Biochemist: The target is an ABM domain-containing protein from Paenibacillus: MVIIHAYFHVRTDALEAFMEQTKPLIESSTAEPGNISYALYRDVDQPNVLIMVEEWKDEQAVAIHNETPHLLQFLHQTKPLLAKPIQLKKYTVQS

The starting minibinder is: SILRYAKIVVKFKASGKEREEVAIFFFEGEDGKYIILTAPGKPDSLPSEAKDIEEAVEIAKEIVREYLKEHGEDPNVPLEVEVIYKELELKQ

Computed backbone of the complex, before any changes:
């Protein structure tokens, strides 16, 4: 199992627009065969800081996800809404 | 609209096995800059932008070298790099 944490630092004036873009991303990503879970969380003390928490079956599922139209479109469309680059952490769970 | 991007594949051998890492760089189509849209496993210490494809390839190699260091492997193993240019039609 592979866990992905993607941190988003959204510009103060762009939060509503960013949140709207996450809806089709979550819907389409959850529908991918290799996806276990895909959910967005908000920092309670920093309302413009969000984390996407993702669980994938294996590395191949992550590789497929990284080239999907719904992810690439989301990244392209939301780039101007971010205050800084996305911070992406990957963790492999041994079984 | 059309998103043009470079898929950078770095292949290497570690612990007797052939392995690869992929860094995906996206062209914004302006100013000649390469902007990293996704790079799984990229440490925060490495840049998210490159001025040209040569610098983007060097960032992708450094991602692999940092991975090798973190796992107690030789970071100076030979790296094979492939750059694959792709297009994606964006809706709306």
């Amino acid at each position: 199992m592979v866990i992905i944490h993607a941190y988003f630092h959204v510009r103060t004036d762009a939060l509503e627009a960013f949140m709207e873009q996450t809806k089709p991303l979550i819907e389409s990503s959850t529908a991918e065969p290799g996806n276990i879970s895909y959910a967005l969380y908000r920092d309670v003390d920093q309302p413009n800081v969000l984390i996407m928490v993702e669980e994938w079956k294996d590395e191949q599922a992550v590789a497929i996800h990284n080239e999907t139209p719904h992810l690439l479109q989301f990244l392209h469309q939301t780039k101007p809404l971010l205050a800084k680059p996305i911070q992406l952490k990957k963790y492999t769970v041994q079984s | 609209s059309i998103l043009r991007y470079a898929k950078i594949v770095v292949k290497f051998k570690a612990s007797g096995k052939e392995r690869e890492e992929v860094a995906i760089f996206f062209f914004e189509g302006e100013d000649g800059k390469y902007i990293i849209l996704t790079a799984p496993g990229k440490p925060d210490s490495l840049p998210s932008e490159a001025k040209d494809i040569e610098e983007a390839v060097e960032i992708a190699k450094e991602i692999v070298r940092e991975y090798l260091k973190e796992h107690g492997e030789d970071p100076n193993v030979p790296l094979e790099v492939e750059v694959i240019y792709k297009e994606l039609e964006l809706k709306q």

Structural biologist: All structures and binding effects here are computed, not measured.

Biochemist: Is binding worse or better with Glu28Tyr + Asp44His?

Structural biologist: Predicted to be worse. In a binder loop, Tyr28 keeps the contact with target Lys79 and adds His76. But His44, also in a loop, gives up aspartate's salt bridge to target Lys89, and binder Ser48 leaves target Pro85. The lost charge pair may outweigh the added packing.

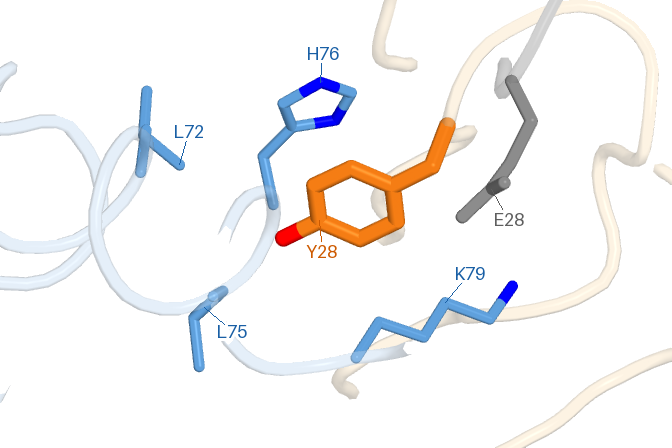
Glu28Tyr, with the old side chain gray, the new one orange, and target Leu72, Leu75, His76 and Lys79 blue. In every panel, a dashed line is a polar contact in that particular model; some don't hold up in repeat predictions, and the text doesn't count them.

Biochemist: Is binding preserved in the Leu3Pro + Glu28Asp variant?

Structural biologist: No, predicted binding is reduced. In the template, binder Leu3 rests against target His76, and Glu28 against target Lys79. The variant cannot be placed reliably. Proline may disrupt the first strand, though the pair doesn't isolate it.

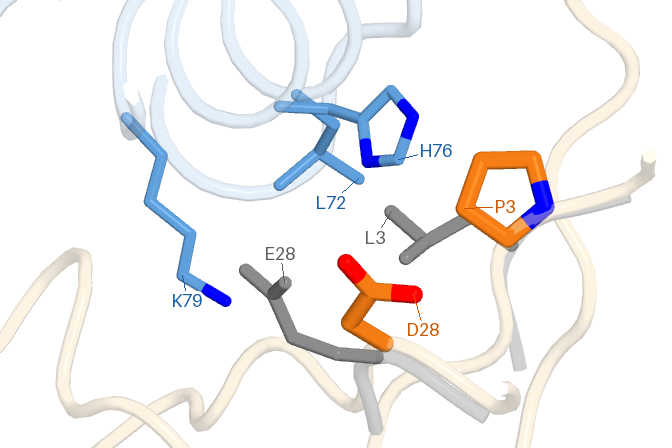
Leu3Pro + Glu28Asp, with target Leu72, His76 and Lys79.

Biochemist: Does Phe26Glu + Ile36Phe loosen the binder's hold?

Structural biologist: No, the predicted hold becomes far firmer, and this is the new template. On the second strand, Glu26 trades phenylalanine's packing against target Leu72 for a hydrogen bond to His76 and a salt bridge to Lys79. On the third, where Ile36 has no consistent partner, Phe36 meets target Leu88 while its backbone hydrogen-bonds to Lys79. Binder Thr38 and Pro40 also gain packing, although Glu21 comes near target Glu59, a like charge. Either substitution could drive the gain.

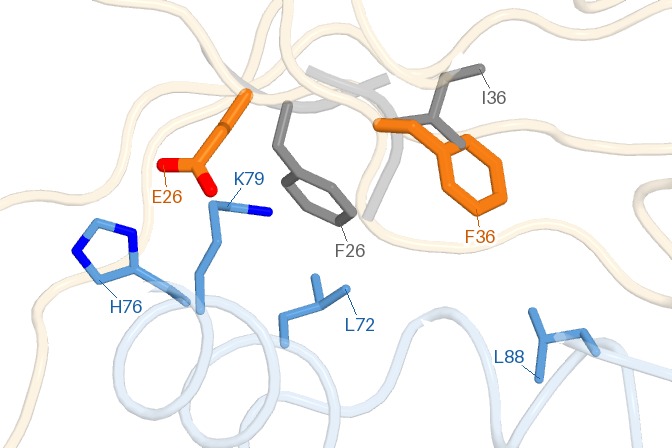
Phe26Glu + Ile36Phe, with target Leu72, His76, Lys79 and Leu88.

Biochemist: Is the Leu90Ile variant a stronger binder than the template?

Structural biologist: No, it is predicted to be about equivalent, so leucine stays. This fourth-strand position still lies against target Gln73 and exchanges His76 for Gln77. A similar hydrophobic side chain apparently serves as well.

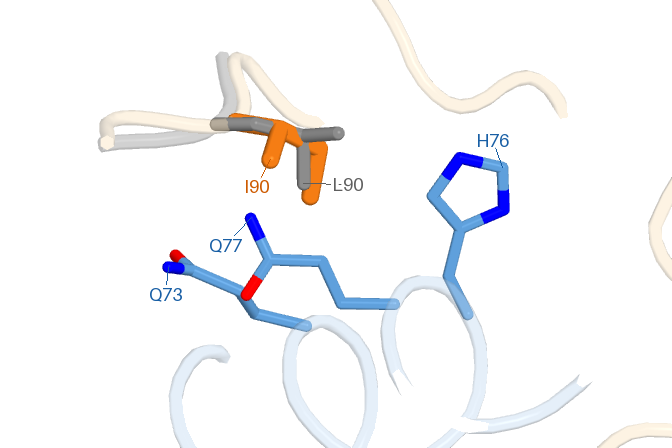
Leu90Ile, with target Gln73, His76 and Gln77.

Biochemist: Does Gly41His + Lys91Leu make the binder stickier?

Structural biologist: No, far less sticky in the model. Both are loop positions. Gly41 grazes target Leu88 and Lys90, whereas His41 finds no lasting partner. The binder's Lys91 backbone bond to target Gln73 disappears, and Leu91 settles against target Met19, Leu40, Tyr41 and Arg42 in a different binding arrangement.

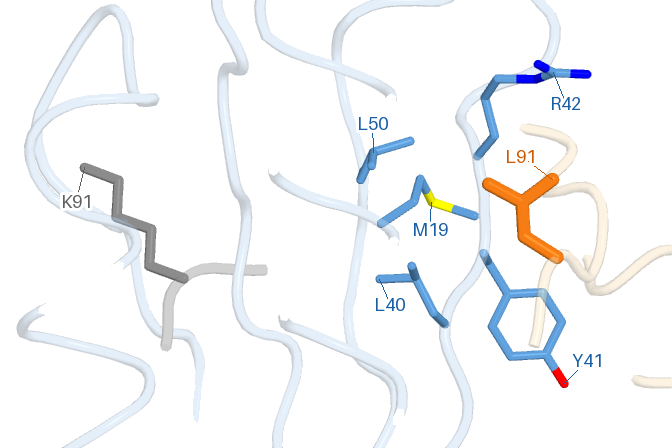
Lys91Leu, with the template superposed on the variant, beside target Met19, Leu40, Tyr41 and Arg42.

Biochemist: Does Leu3Lys do anything to binding at all?

Structural biologist: Yes, it greatly weakens predicted binding. Leu3 sits against target Leu72 and His76, and with lysine no dependable complex emerges. A charge is probably poorly tolerated against that largely nonpolar patch.

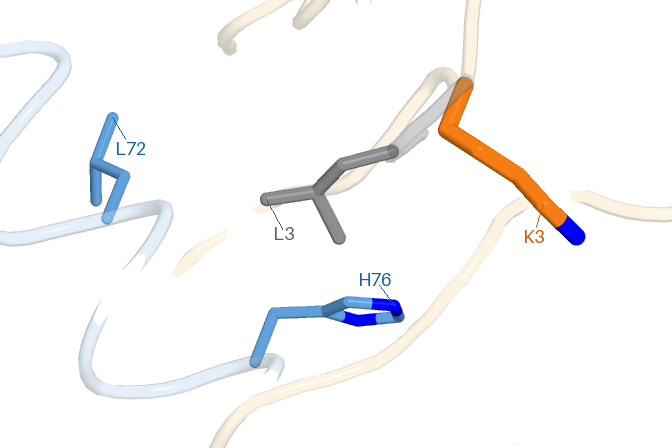
Leu3Lys, with target Leu72 and His76.

Biochemist: Is binding worse or better with Glu21Leu + Lys42Leu?

Structural biologist: Far worse, by prediction. Second-strand Glu21 lies near target Glu59, and loop residue Lys42 brushes target Leu88, but neither leucine makes a stable contact. The binder shifts, losing Ile24's packing on target Leu72 and the contacts of Glu26 and Ile35 with target Lys79. Removing an apparent repulsion doesn't guarantee a gain.

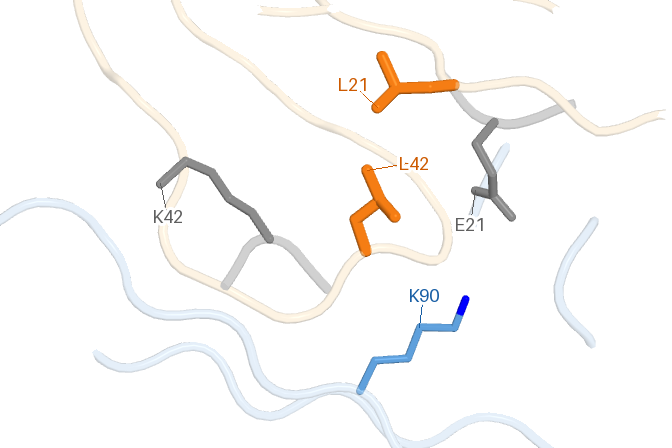
Glu21Leu + Lys42Leu, with target Lys90.

Biochemist: Is binding preserved with Ala39Ser?

Structural biologist: Preserved and improved in the prediction, so this becomes the template. The loop residue goes from skimming target Leu88 to skimming Asn66. Meanwhile, binder Glu26 loses its salt bridge, and Phe36 and Pro40 lose packing on target Leu88 and Val62. These contacts don't explain the improvement.

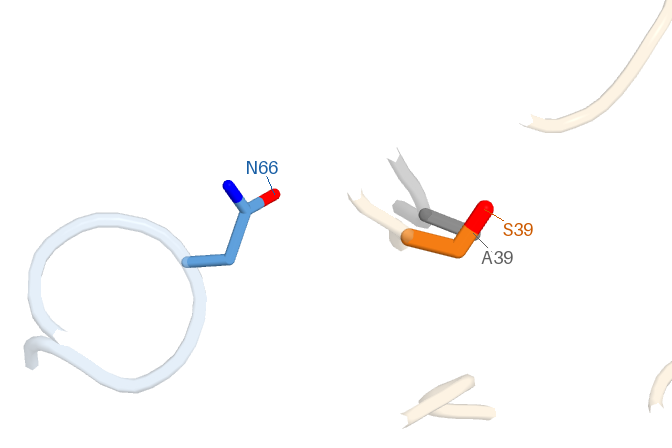
Ala39Ser, with target Asn66.

Biochemist: Does Pro40Ser weaken the hold on the target?

Structural biologist: Yes, the modelled hold is greatly reduced. Pro40 lightly touches target Val62, Asn66, Leu88 and Lys90, while serine reaches only Lys90. Binder Thr38 loses a hydrogen bond to target Asn66, and new contacts from binder Lys86 and Leu90 don't compensate. Proline's rigidity may keep this loop in shape.

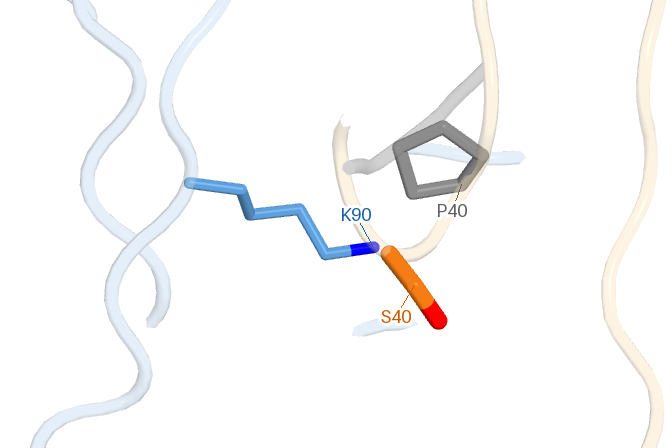
Pro40Ser, with the template superposed on the variant, beside target Lys90.

Biochemist: Is the Leu90Thr variant a stronger binder than the template?

Structural biologist: No, it is predicted to be weaker. Threonine still contacts target Gln73, but the backbone hydrogen bond from binder Lys91 moves from target Gln73 to Gln77. The smaller, more polar side chain may seat the strand's end differently.

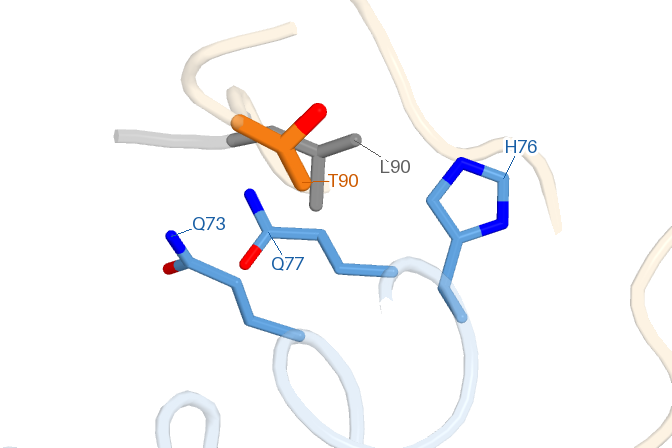
Leu90Thr, with target Gln73, His76 and Gln77.

Biochemist: Does Leu90Ser make it stickier?

Structural biologist: No, it is expected to be less sticky. Serine replaces packing on target Gln73 with a hydrogen bond to Gln77, and binder Lys91 again loses its bond to Gln73. Together, isoleucine, threonine and serine suggest that this position needs hydrophobic bulk.

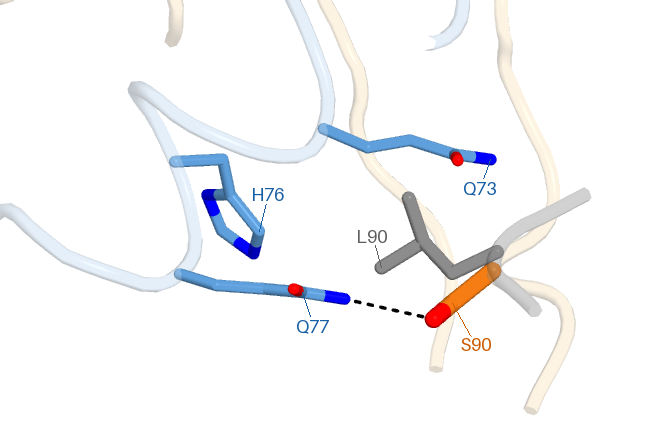
Leu90Ser, with target Gln73, His76 and Gln77.

Biochemist: Does Tyr5Gln + Leu88Tyr do anything to binding?

Structural biologist: Yes, computed binding weakens sharply. In the template, first-strand Tyr5 covers target Leu72 and fourth-strand Leu88 covers target Pro69. The variant sits differently, with Gln5 just reaching target His5 and Tyr88 lacking a regular partner. Lost hydrophobic fit is a plausible cause, but neither substitution can be singled out.

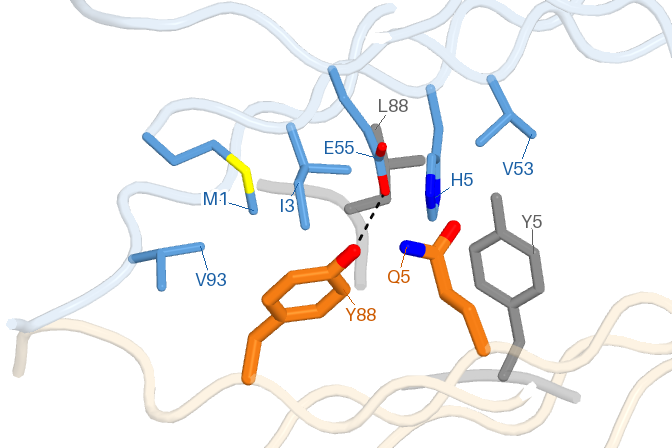
Tyr5Gln + Leu88Tyr, with the template superposed on the variant, beside target Ile3, His5, Val53 and Glu55.

Biochemist: Is binding worse or better with Lys91Leu alone?

Structural biologist: Far worse in the model. The backbone bond to target Gln73 again gives way to packing on target Met19, Leu40, Tyr41 and Arg42, with a backbone bond to Leu40. This substitution alone is therefore enough to reposition the binder, perhaps because an exposed leucine favors a competing patch.

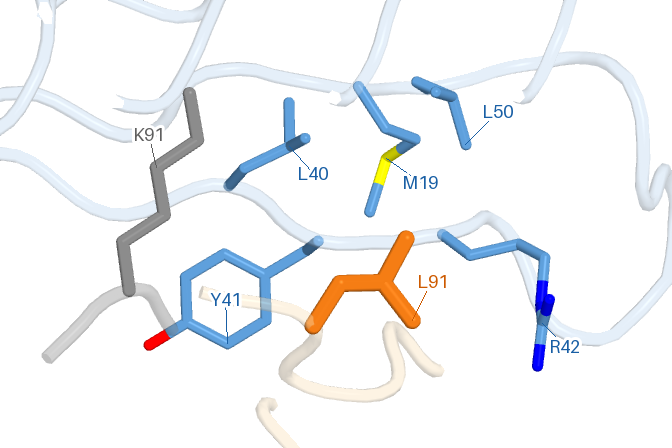
Lys91Leu, with the template superposed on the variant, beside target Met19, Leu40, Tyr41 and Arg42.

Biochemist: Is binding preserved with Glu26Arg + Leu37Trp?

Structural biologist: No, predicted binding falls steeply. Glu26 hydrogen-bonds to target His76, and third-strand Leu37 nestles among target Leu72, Leu75 and His76. The variant has no trustworthy placement. Arginine may repel target Lys79, tryptophan may be too large, or both.

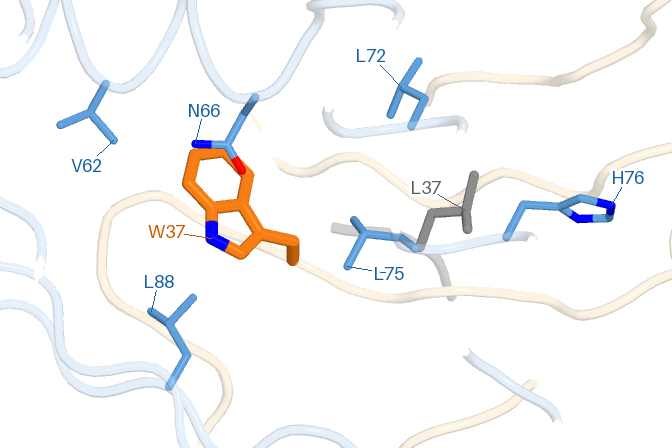
Leu37Trp, with the variant superposed on the template, beside target Leu72, Leu75 and His76.

Biochemist: Does Ile24Lys reduce how well the binder holds on?

Structural biologist: Yes, the predicted hold is reduced. Second-strand Ile24 lies against target Glu67 and Leu72. Lysine keeps the Leu72 contact, forms a salt bridge with Glu67 and hydrogen-bonds to the backbone of target Asn66. Those bonds may not repay the cost of stripping water from its charge.

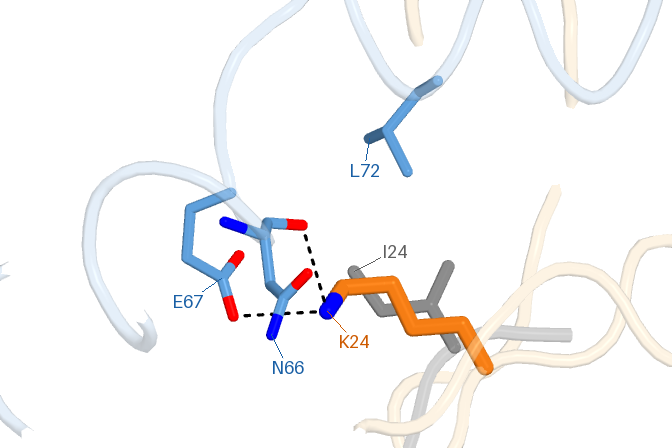
Ile24Lys, with target Asn66, Glu67 and Leu72.

Biochemist: Is the Glu28Asp variant a stronger binder than the template?

Structural biologist: Yes, it is predicted to be stronger and becomes the template. Neither loop residue steadily touches the target, so the effect looks indirect. Binder Glu26 regains its salt bridge to target Lys79, Glu21 gains one to target Lys90, and Phe36 meets target Ile86, although Ile24 loses its packing. This points toward proline as the problem in Leu3Pro + Glu28Asp, though the templates differ.

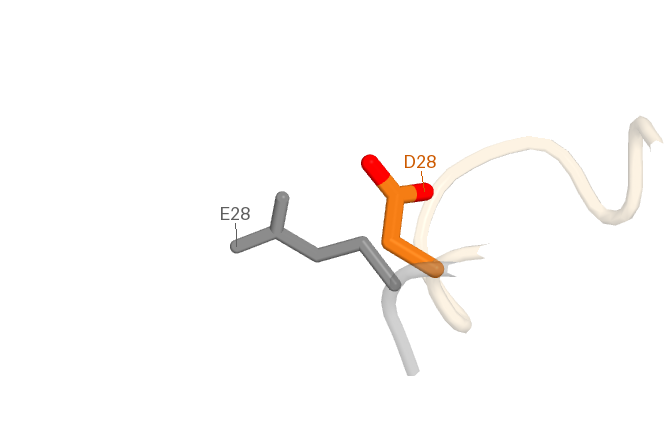
Glu28Asp, with no target residue close enough to be drawn.

Biochemist: Does Glu26Asn + Leu88Lys make the binder stickier?

Structural biologist: No, far less sticky by prediction. Neutral Asn26 loses the salt bridge to target Lys79 and only grazes His76. Lys88 keeps leucine's contacts with target Pro69 and Leu72 and adds a hydrogen bond to the Glu67 backbone. Binder Phe36 loses its backbone bond to target Lys79, and Leu37 leaves target Leu72. The losses around Lys79 may matter, but so may the new charge beside nonpolar residues.

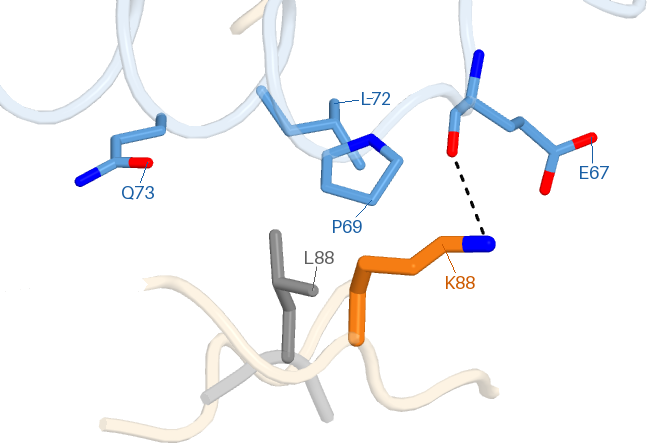
Leu88Lys, with target Glu67, Pro69, Leu72 and Gln73.

Biochemist: Which design is best overall?

Structural biologist: The one carrying Phe26Glu + Glu28Asp + Ile36Phe + Ala39Ser, with a confidently modelled interface and far better predicted binding than the start: SILRYAKIVVKFKASGKEREEVAIFEFDGEDGKYIFLTSPGKPDSLPSEAKDIEEAVEIAKEIVREYLKEHGEDPNVPLEVEVIYKELELKQ

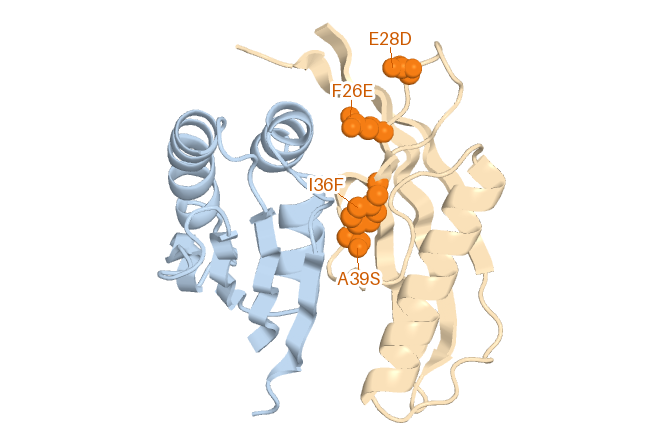
The final complex, with the target pale blue, the binder pale orange, and Phe26Glu + Glu28Asp + Ile36Phe + Ala39Ser as orange spheres.

Biochemist: What does this target want from a binder?

Structural biologist: The predictions favor hydrophobic cover for the target's helical surface from Pro69 to His76, supplied by binder Leu3, Tyr5, Leu37, Leu88 and a leucine or isoleucine at 90. Binder Phe36 extends that cover to target Ile86 and Leu88.

Around it, they favor complementary charges, with binder Glu26 facing target His76 and Lys79, Glu21 facing target Lys90, and Lys7 and Lys86 facing target Glu67. Backbone hydrogen bonds link binder 36 to target Lys79 and binder 91 to target Gln73. In the binder's loops, Asp28, Ser39 and Pro40 are preferred, possibly for the shapes they support.

The predictions argue against lysine at binder 3 or 24, serine at 40, small polar residues at 90 and leucine at 91, even where these add new contacts.